The starting design was a 63-residue minibinder directed against an HTH merR-type domain-containing protein from Burkholderiaceae.

Target sequence: MSKMSKALTIGEVAATIGVSTHTLRYYEQAGLIRAVGRTQAGHRLYSPADLDWLQFVMRLKATGMPIAGMQAFAALRAEGQSTVGERRDLLVAHRDAVLARIAELQSNLGAIIDKIAYYETAGRTPAASAPTRQNDETQSLSHSDEDSPWNTHKTIATPGAGTN

Starting binder sequence: DDEDDDANSFSEAERQGLRGMLQYIYNFLRSGGGQSAEDEWQFKQLLPLLPIFLRYLARKRRR

Predicted structure:
Amino acid sequence: MSKMSKALTIGEVAATIGVSTHTLRYYEQAGLIRAVGRTQAGHRLYSPADLDWLQFVMRLKATGMPIAGMQAFAALRAEGQSTVGERRDLLVAHRDAVLARIAELQSNLGAIIDKIAYYETAGRTPAASAPTRQNDETQSLSHSDEDSPWNTHKTIATPGAGTN
Amino acid sequence: DDEDDDANSFSEAERQGLRGMLQYIYNFLRSGGGQSAEDEWQFKQLLPLLPIFLRYLARKRRR
């Protein structure tokens, strides 16, 4: 894909970054991109700088920044030089949140990898058509004697609260 | 809504960003911590941004 050097219509931008034109209009309405210039027919024209900005916004979205955070960042950017510090701080906070998510995913992945290894070992144990000779007596659970008066008037133990 | 300080106090993007952050955080807390892991992650990603943005808005209001 070649780098742009000229203004693009909304359809060309949508094709370039792989989103619908409906999404791009929503982003303008949400304040994520500024109103851009227009052709004589009224079609939006995106500059190379607008496209670079939009691509960065898409990275914020892809790394999980909620729409309200992206809107705050765009609002800071629209103010210009006076918010460089706030923009940096906001991206630092986002970076740290993403790093925390990556670490959590890596920890969960490790547990999954361990489980895979367990199943590979269990799958190689020869069961040799081990017959299902379970004379297991399923535990009989039916013979609760209730000589004691079972009062359901009692305060319900709220098992959901007692939980897990 | 009042018209005395409304001239260019906050842009639409600033208002939408603040409203969205506050609404999300309020709804998350009122629901006892969200209803899914995605809700929790969005909360964790959004919460540290709020004080940064509030300080900016407070500073801008003074101008």
């Amino acid at each position: 894909m070649s780098k742009m050097s000229k203004a693009l219509t909304i359809g060309e931008v949508a094709a370039t970054i792989g989103v619908s034109t409906h999404t791009l209009r929503y982003y303008e309405q949400a304040g994520l991109i500024r109103a851009v210039g227009r052709t004589q027919a009224g079609h939006r024209l995106y500059s190379p700088a607008d496209l670079d900005w939009l691509q960065f916004v898409m990275r914020l979205k892809a790394t999980g920044m909620p729409i309200a955070g992206m809107q705050a960042f765009a609002a800071l950017r629209a103010e210009g030089q006076s918010t460089v510090g706030e923009r940096r701080d906001l991206l630092v906070a986002h970076r740290d949140a993403v790093l925390a998510r990556i670490a959590e995913l890596q920890s969960n992945l490790g547990a999954i990898i361990d489980k895979i290894a367990y199943y590979e070992t269990a799958g190689r144990t020869p069961a040799a058509s081990a017959p299902t000779r379970q004379n297991d007596e399923t535990q009989s659970l039916s013979h609760s004697d209730e000589d004691s008066p079972w009062n359901t008037h009692k305060t319900i133990a709220t098992p959901g609260a007692g939980t897990n | 809504d009042d018209e005395d300080d409304d001239a260019n106090s906050f842009s639409e993007a600033e208002r939408q960003g603040l409203r969205g952050m506050l609404q999300y955080i309020y709804n998350f807390l009122r629901s006892g911590g969200g209803q899914s892991a995605e809700d929790e992650w969005q909360f964790k990603q959004l919460l540290p941004l709020l004080p940064i943005f509030l300080r900016y808005l407070a500073r801008k209001r003074r101008r």

All structures and outcomes described here were computed, and none was checked by experiment.

The binder lay with two helices against a largely helical face of the target. Helix 1 touched the target's Ala68, Gln71 and Ala75. Helix 2 made the longer contact, running from the target's Arg101 and Glu104, past the loop from Gly64 to Pro66, and over a nonpolar patch that included Ala72, Leu76 and Leu90. At its far end, binder Arg59 and Lys60 formed salt bridges with target Glu86 and Glu79.

## Round 1: Q45F

Binder Gln45, in helix 2, hydrogen-bonded to the backbone of target Thr63 and lay against Gly64 and Ala97. Binding after Q45F was predicted to be better than that of the starting design, and the variant became the running best.

The phenylalanine gave up the hydrogen bond, kept the other contacts and reached the target's Pro66, His94 and Val98. Covering more of this mostly nonpolar surface probably repaid the lost bond.

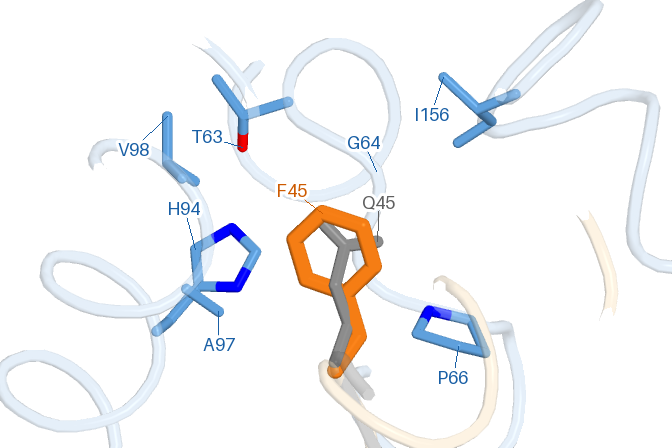
Q45F beside target Gly64, Pro66, His94, Ala97 and Val98, with the old side chain gray, the new one orange and target residues blue. Here and below, any dashes link polar atoms that lie close in one sampled model; the description keeps to bonds found in a majority of the models.

## Round 2: L49F

One helical turn along, binder Leu49 rested on target Leu90. With L49F, predicted affinity fell sharply, and the substitution was dropped.

No reliable bound arrangement emerged, so there were no new contacts to inspect. One possibility is that a second ring, so close to the binder's Phe45, crowded the interface.

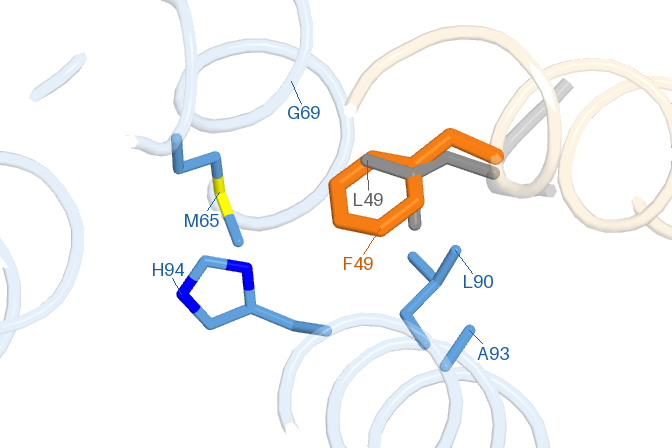
L49F with target Met65, Gly69, Leu90, Ala93 and His94.

## Round 3: F45Q and L49I

This round restored glutamine in place of binder Phe45, which spanned the target's loop and the helix bearing His94, and put isoleucine in place of Leu49, the partner of target Leu90. The pair proved about neutral for predicted binding, so the running best stood.

Gln45 hydrogen-bonded to the target's Gly64 backbone and touched Pro66, while Ile49 still met Leu90. Binder Ala13 and Glu14 also gained contacts with target Gly31 and Ala75. These may have offset the missing ring, but the effects could not be separated.

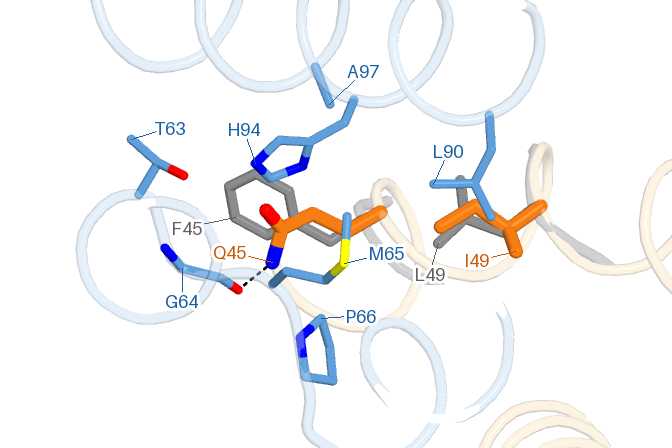
F45Q and L49I with target Gly64, Pro66, Leu90, His94 and Ala97.

## Round 4: P48R

Binder Pro48, within helix 2, only grazed target Ala93. The P48R variant was predicted to bind more strongly than the running best and replaced it.

Arg48 lay along Ala93 and formed a salt bridge with target Asp96. Nearby, binder Gln42 gained a hydrogen bond to the target's Gly64 backbone, while Trp41 lost its bond to target Glu104. The charge pair probably helped, as may the removal of a proline, which cannot donate a helical backbone hydrogen bond.

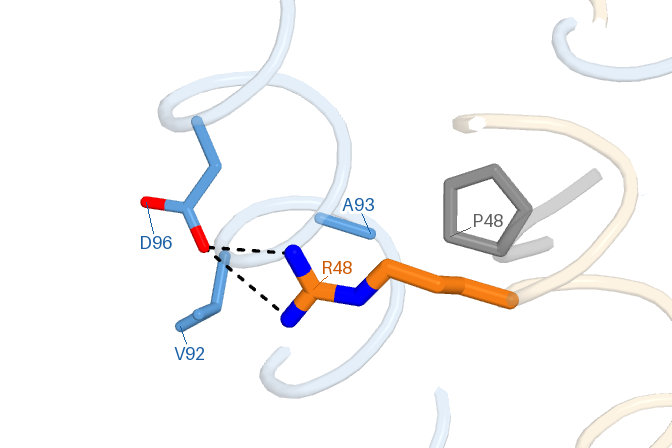
P48R with target Val92, Ala93 and Asp96.

## Round 5: Y56S

Binder Tyr56 lay against target Leu76, Glu79 and Thr83, and hydrogen-bonded to Glu79. Modelled binding after Y56S was far worse than that of the running best, and tyrosine stayed.

The variant could not be placed confidently on the target. Serine retains a hydroxyl but is probably too short to reproduce either the ring's packing or its reach to Glu79.

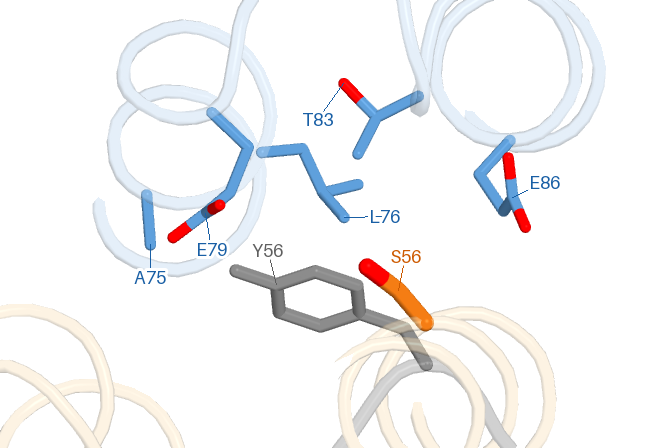
Y56S with target Leu76, Glu79, Thr83 and Glu86.

## Round 6: M21L, W41R and L49F

Binder Met21, in helix 1, brushed target Ala68 and Ala72. In helix 2, Trp41 lay against the target's Ala100, Arg101 and Glu104, and Leu49 against its Leu90. With M21L, W41R and L49F together, computed affinity worsened greatly, and the set was discarded.

Again the bound arrangement was uncertain. L49F had done the same alone, also beside Phe45, so this result said little about the other two substitutions.

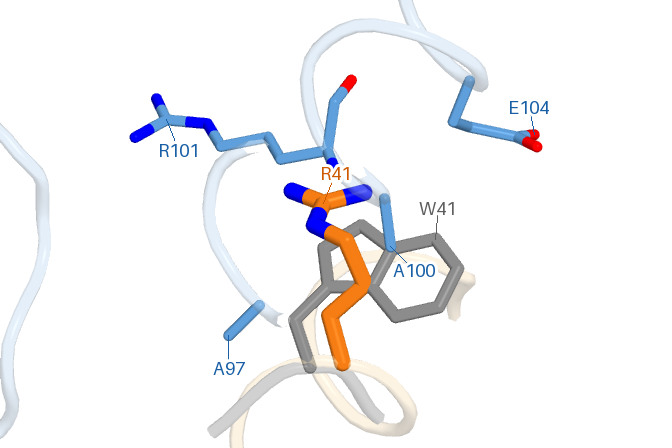
W41R, with the variant laid onto the earlier design's pose, near target Ala97, Ala100, Arg101 and Glu104.

## Round 7: G17A, F45L and L49F

Binder Gly17, in helix 1, made only glancing contact with target Ala68 and Gln71. Binder Phe45 covered the target's Met65, Pro66, Gly69, Leu90, Ala93 and His94, while Leu49 touched Leu90. The combination of G17A, F45L and L49F was a predicted gain, and all three were carried forward.

Ala17 settled against target Gln71 and Ala72. Leu45 kept to the target's Met65, Ala93 and His94, and Phe49 now met Met65, Gly69, Leu90 and Ala93, much of the surface that Phe45 had covered. This suggests that the site had room for one ring, and that shrinking residue 45 admitted it at 49. The share owed to each substitution remained unknown.

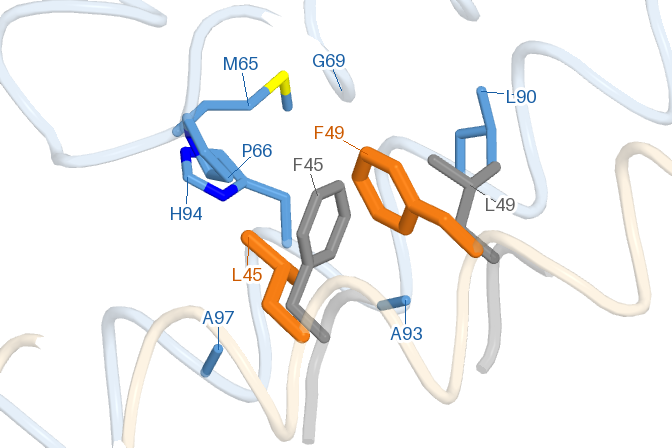
F45L and L49F with target Met65, Gly69, Leu90, Ala93 and His94.

## Round 8: A17N

The binder's new Ala17 sat against target Gln71 and Ala72. The A17N variant was expected to bind much more weakly than the running best and was set aside.

Asn17 still touched Gln71 and hydrogen-bonded to its backbone, but lost Ala72. A larger, polar side chain probably fitted poorly where the helices came so close, despite the added bond.

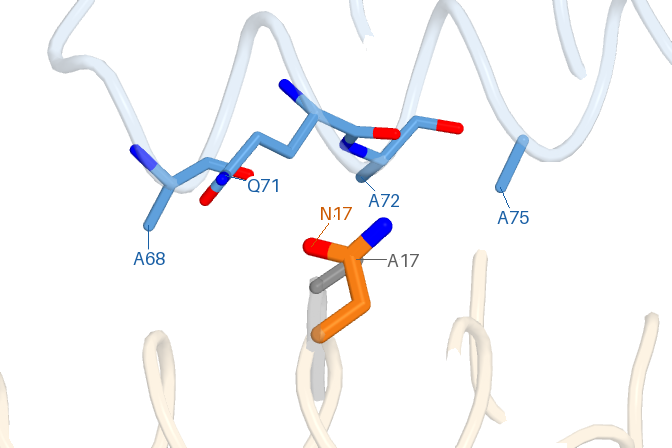
A17N with target Ala68, Gln71, Ala72 and Ala75.

## Round 9: S11T, W41F and R48P

Binder Ser11, in a loop, had no lasting target contact. Trp41 now touched the target's Gly64, Ala97, Val98 and Arg101 and hydrogen-bonded to the Ala97 backbone, while Arg48 paired with target Asp96. Predicted binding after S11T, W41F and R48P was far below that of the running best, and none was kept.

Thr11 remained uninvolved, Phe41 retained only target Ala97 and Arg101, and Pro48 touched Ala93 with no salt bridge. The binder also shifted, and its Ala17 lost contact with the target. Undoing the gain of round 4 plausibly contributed, though the blame could not be divided.

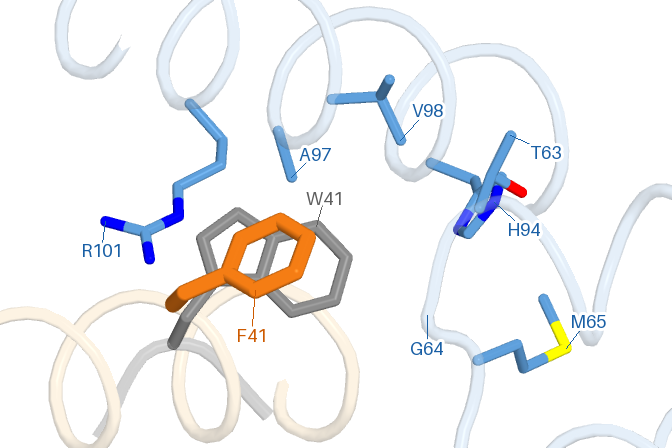
W41F with target Gly64, Ala97, Val98 and Arg101.

## Round 10: M21D, Y56M and R59V

Binder Met21 rested on target Ala68 and Ala72. Tyr56 contacted the target's Leu76, Glu79, Thr83 and Glu86, and Arg59 formed a salt bridge with Glu86. With M21D, Y56M and R59V, predicted affinity dropped steeply, leaving the running best unchanged.

No dependable complex was obtained. Any of the three could have been costly: aspartate put a charge where a nonpolar contact had been, methionine lacked tyrosine's ring and hydroxyl, and valine could not pair with glutamate.

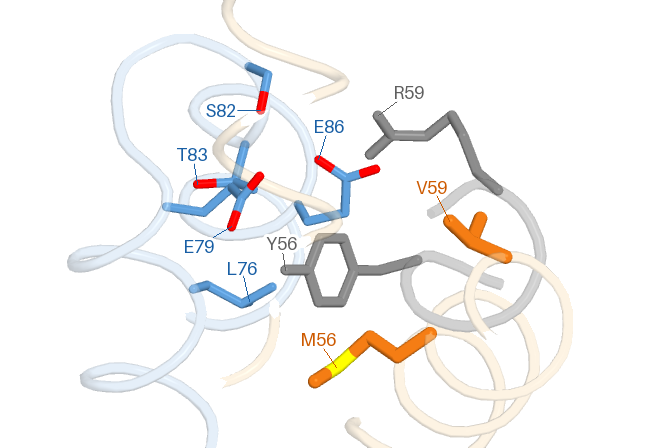
Y56M and R59V, with the variant laid onto the earlier design's pose, near target Leu76, Glu79, Thr83 and Glu86.

## Round 11: F53L

Binder Phe53, in helix 2, covered target Ala72, Ala75 and Leu76. F53L counted as a loss for predicted binding and was not retained.

Leu53 only just reached Ala72, and a new contact between binder Ala13 and target Ala75 did not make up the difference. Alanines leave a low, open surface on a helix, which the broader ring probably filled better.

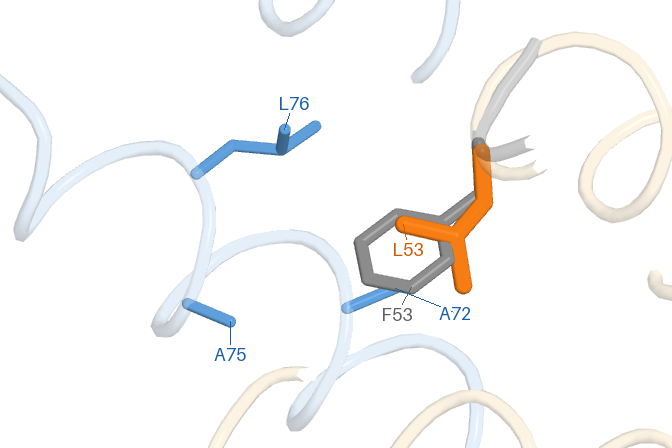
F53L with target Ala72, Ala75 and Leu76.

## Round 12: K44E and Y56S

Binder Lys44, in helix 2, had no persistent partner on the target, whereas Tyr56 lay among the target's Leu76, Glu79, Thr83 and Glu86. The variant carrying K44E and Y56S was computed to be a weaker binder than the running best and was rejected.

Glu44 likewise made no steady contact. Ser56 touched only target Glu86, and binder Arg59 gained a hydrogen bond to the target's Ser82 backbone. Losing the tyrosine was the likely cause, as in round 5, although the contacts did not show why the penalty was milder here.

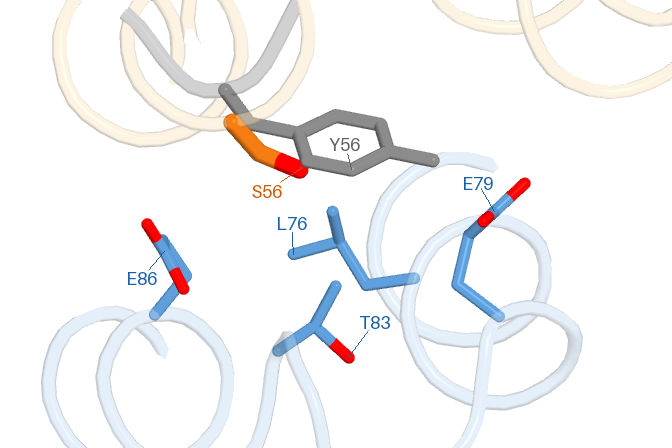
Y56S with target Leu76, Glu79, Thr83 and Glu86.

## Round 13: A13D

Binder Ala13, in helix 1, lightly touched target Ala75. Modelled binding after A13D was on par with that of the running best, so alanine stayed.

Asp13 formed a salt bridge with target Arg34. At the edge of an interface, such a pair may do little more than replace the favorable interactions both charges had with water.

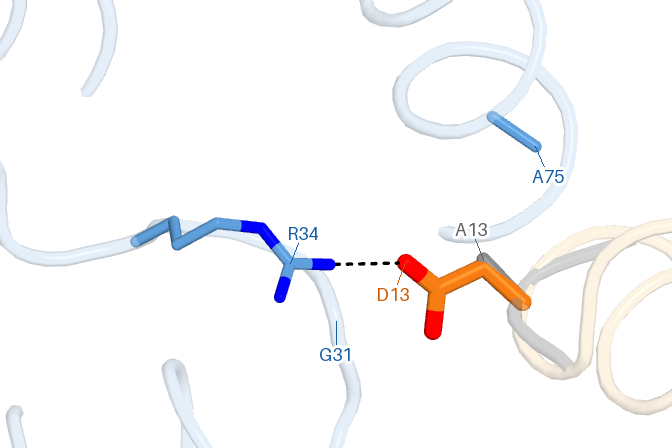
A13D with target Gly31, Arg34 and Ala75.

## Round 14: E14S and F49Y

Binder Glu14 sat near the similarly charged target Glu79, and Phe49 nestled among the target's Met65, Gly69, Leu90 and Ala93. With E14S and F49Y, expected affinity worsened, and neither was adopted.

Ser14 removed the close approach of like charges and skimmed target Ala75. Tyr49 hydrogen-bonded to target His94 but lost Ala93, while binder Trp41 and Gln42 lost their bonds to the target backbone. Accommodating the hydroxyl may have disturbed helix 2, though F49Y was not tested alone.

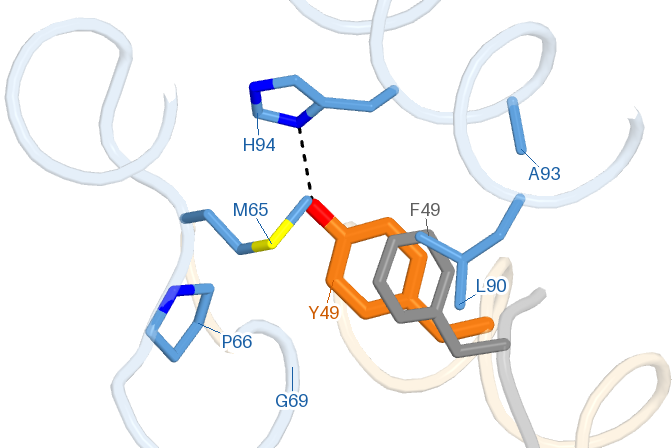
F49Y with target Met65, Gly69, Leu90, Ala93 and His94.

## Round 15: G20A and W41R

Binder Gly20, in helix 1, made scant contact with target Ala68. Trp41 lay against the target's Gly64, Ala97, Val98 and Arg101, with a hydrogen bond to the Ala97 backbone. Together, G20A and W41R improved predicted binding and gave a new running best.

Ala20 pressed against target Ala68, as binder Leu46 now did too. Arg41 lay alongside target Arg101, despite their shared charge, and formed a salt bridge with Glu104. Closer packing, alanine's preference for helices or the charge pair could each explain the gain. Evidently Arg41 could be accommodated, in keeping with the suspicion that round 6 had suffered from neighboring rings.

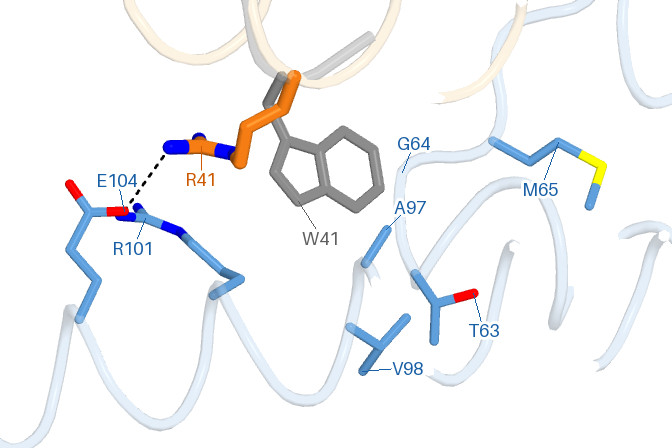
W41R with target Gly64, Ala97, Val98, Arg101 and Glu104.

## Round 16: Q23N

Binder Gln23, in helix 1, had no stable contact with the target. The Q23N variant was predicted to be neither appreciably stronger nor weaker than the running best, and glutamine was kept.

Asn23 also stayed clear of the target, which probably explains why shortening the side chain mattered little.

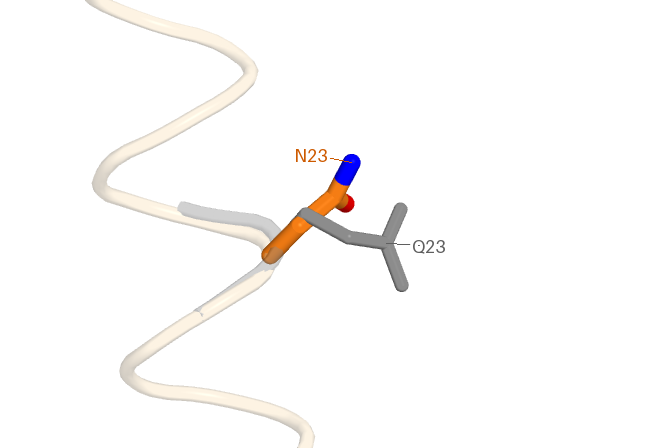
Q23N, with no target residue close enough to be drawn.

## What the predictions favor

The best design overall came from round 15 and differed from the start by G17A, G20A, W41R, Q45L, P48R and L49F. Its interface was modelled with confidence, and its predicted binding was far better than that of the starting design.

Final binder sequence: DDEDDDANSFSEAERQALRAMLQYIYNFLRSGGGQSAEDERQFKLLLRFLPIFLRYLARKRRR

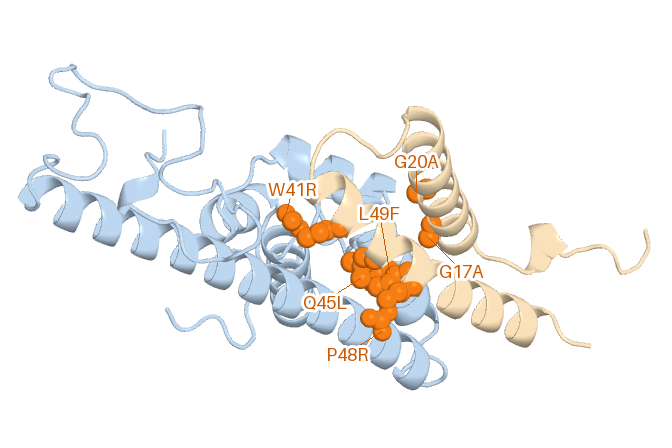
The whole final complex, with the target pale blue, the binder pale orange and the side chains that differ from the start as orange spheres.

For this target, the predictions favor a nonpolar stripe along binder helix 2. Leu45 and Phe49 share the surface between the target's Met65 and its Leu90 to His94 stretch, flanked by binder Leu46 and Ile52. Position 53 is best served by a broad ring over target Ala72, Ala75 and Leu76, and position 56 by a tyrosine that both packs and reaches Glu79. On helix 1, the best design places alanines at 17 and 20 and methionine at 21 against the target's Ala68 to Ala72 region.

Around this core, the models favor long, positive side chains facing the target's acids. The clearest case is binder Arg48 with Asp96, while the pairings of Arg41 with Glu104, Arg59 with Glu86 and Lys60 with Glu79 were never tested singly.

The predictions argue against phenylalanines at both 45 and 49, smaller side chains at 53 or 56, asparagine at 17 and proline at 48, and less certainly against tyrosine at 49. An added hydrogen bond or salt bridge did not by itself ensure better predicted binding, and was no dependable replacement for a close fit.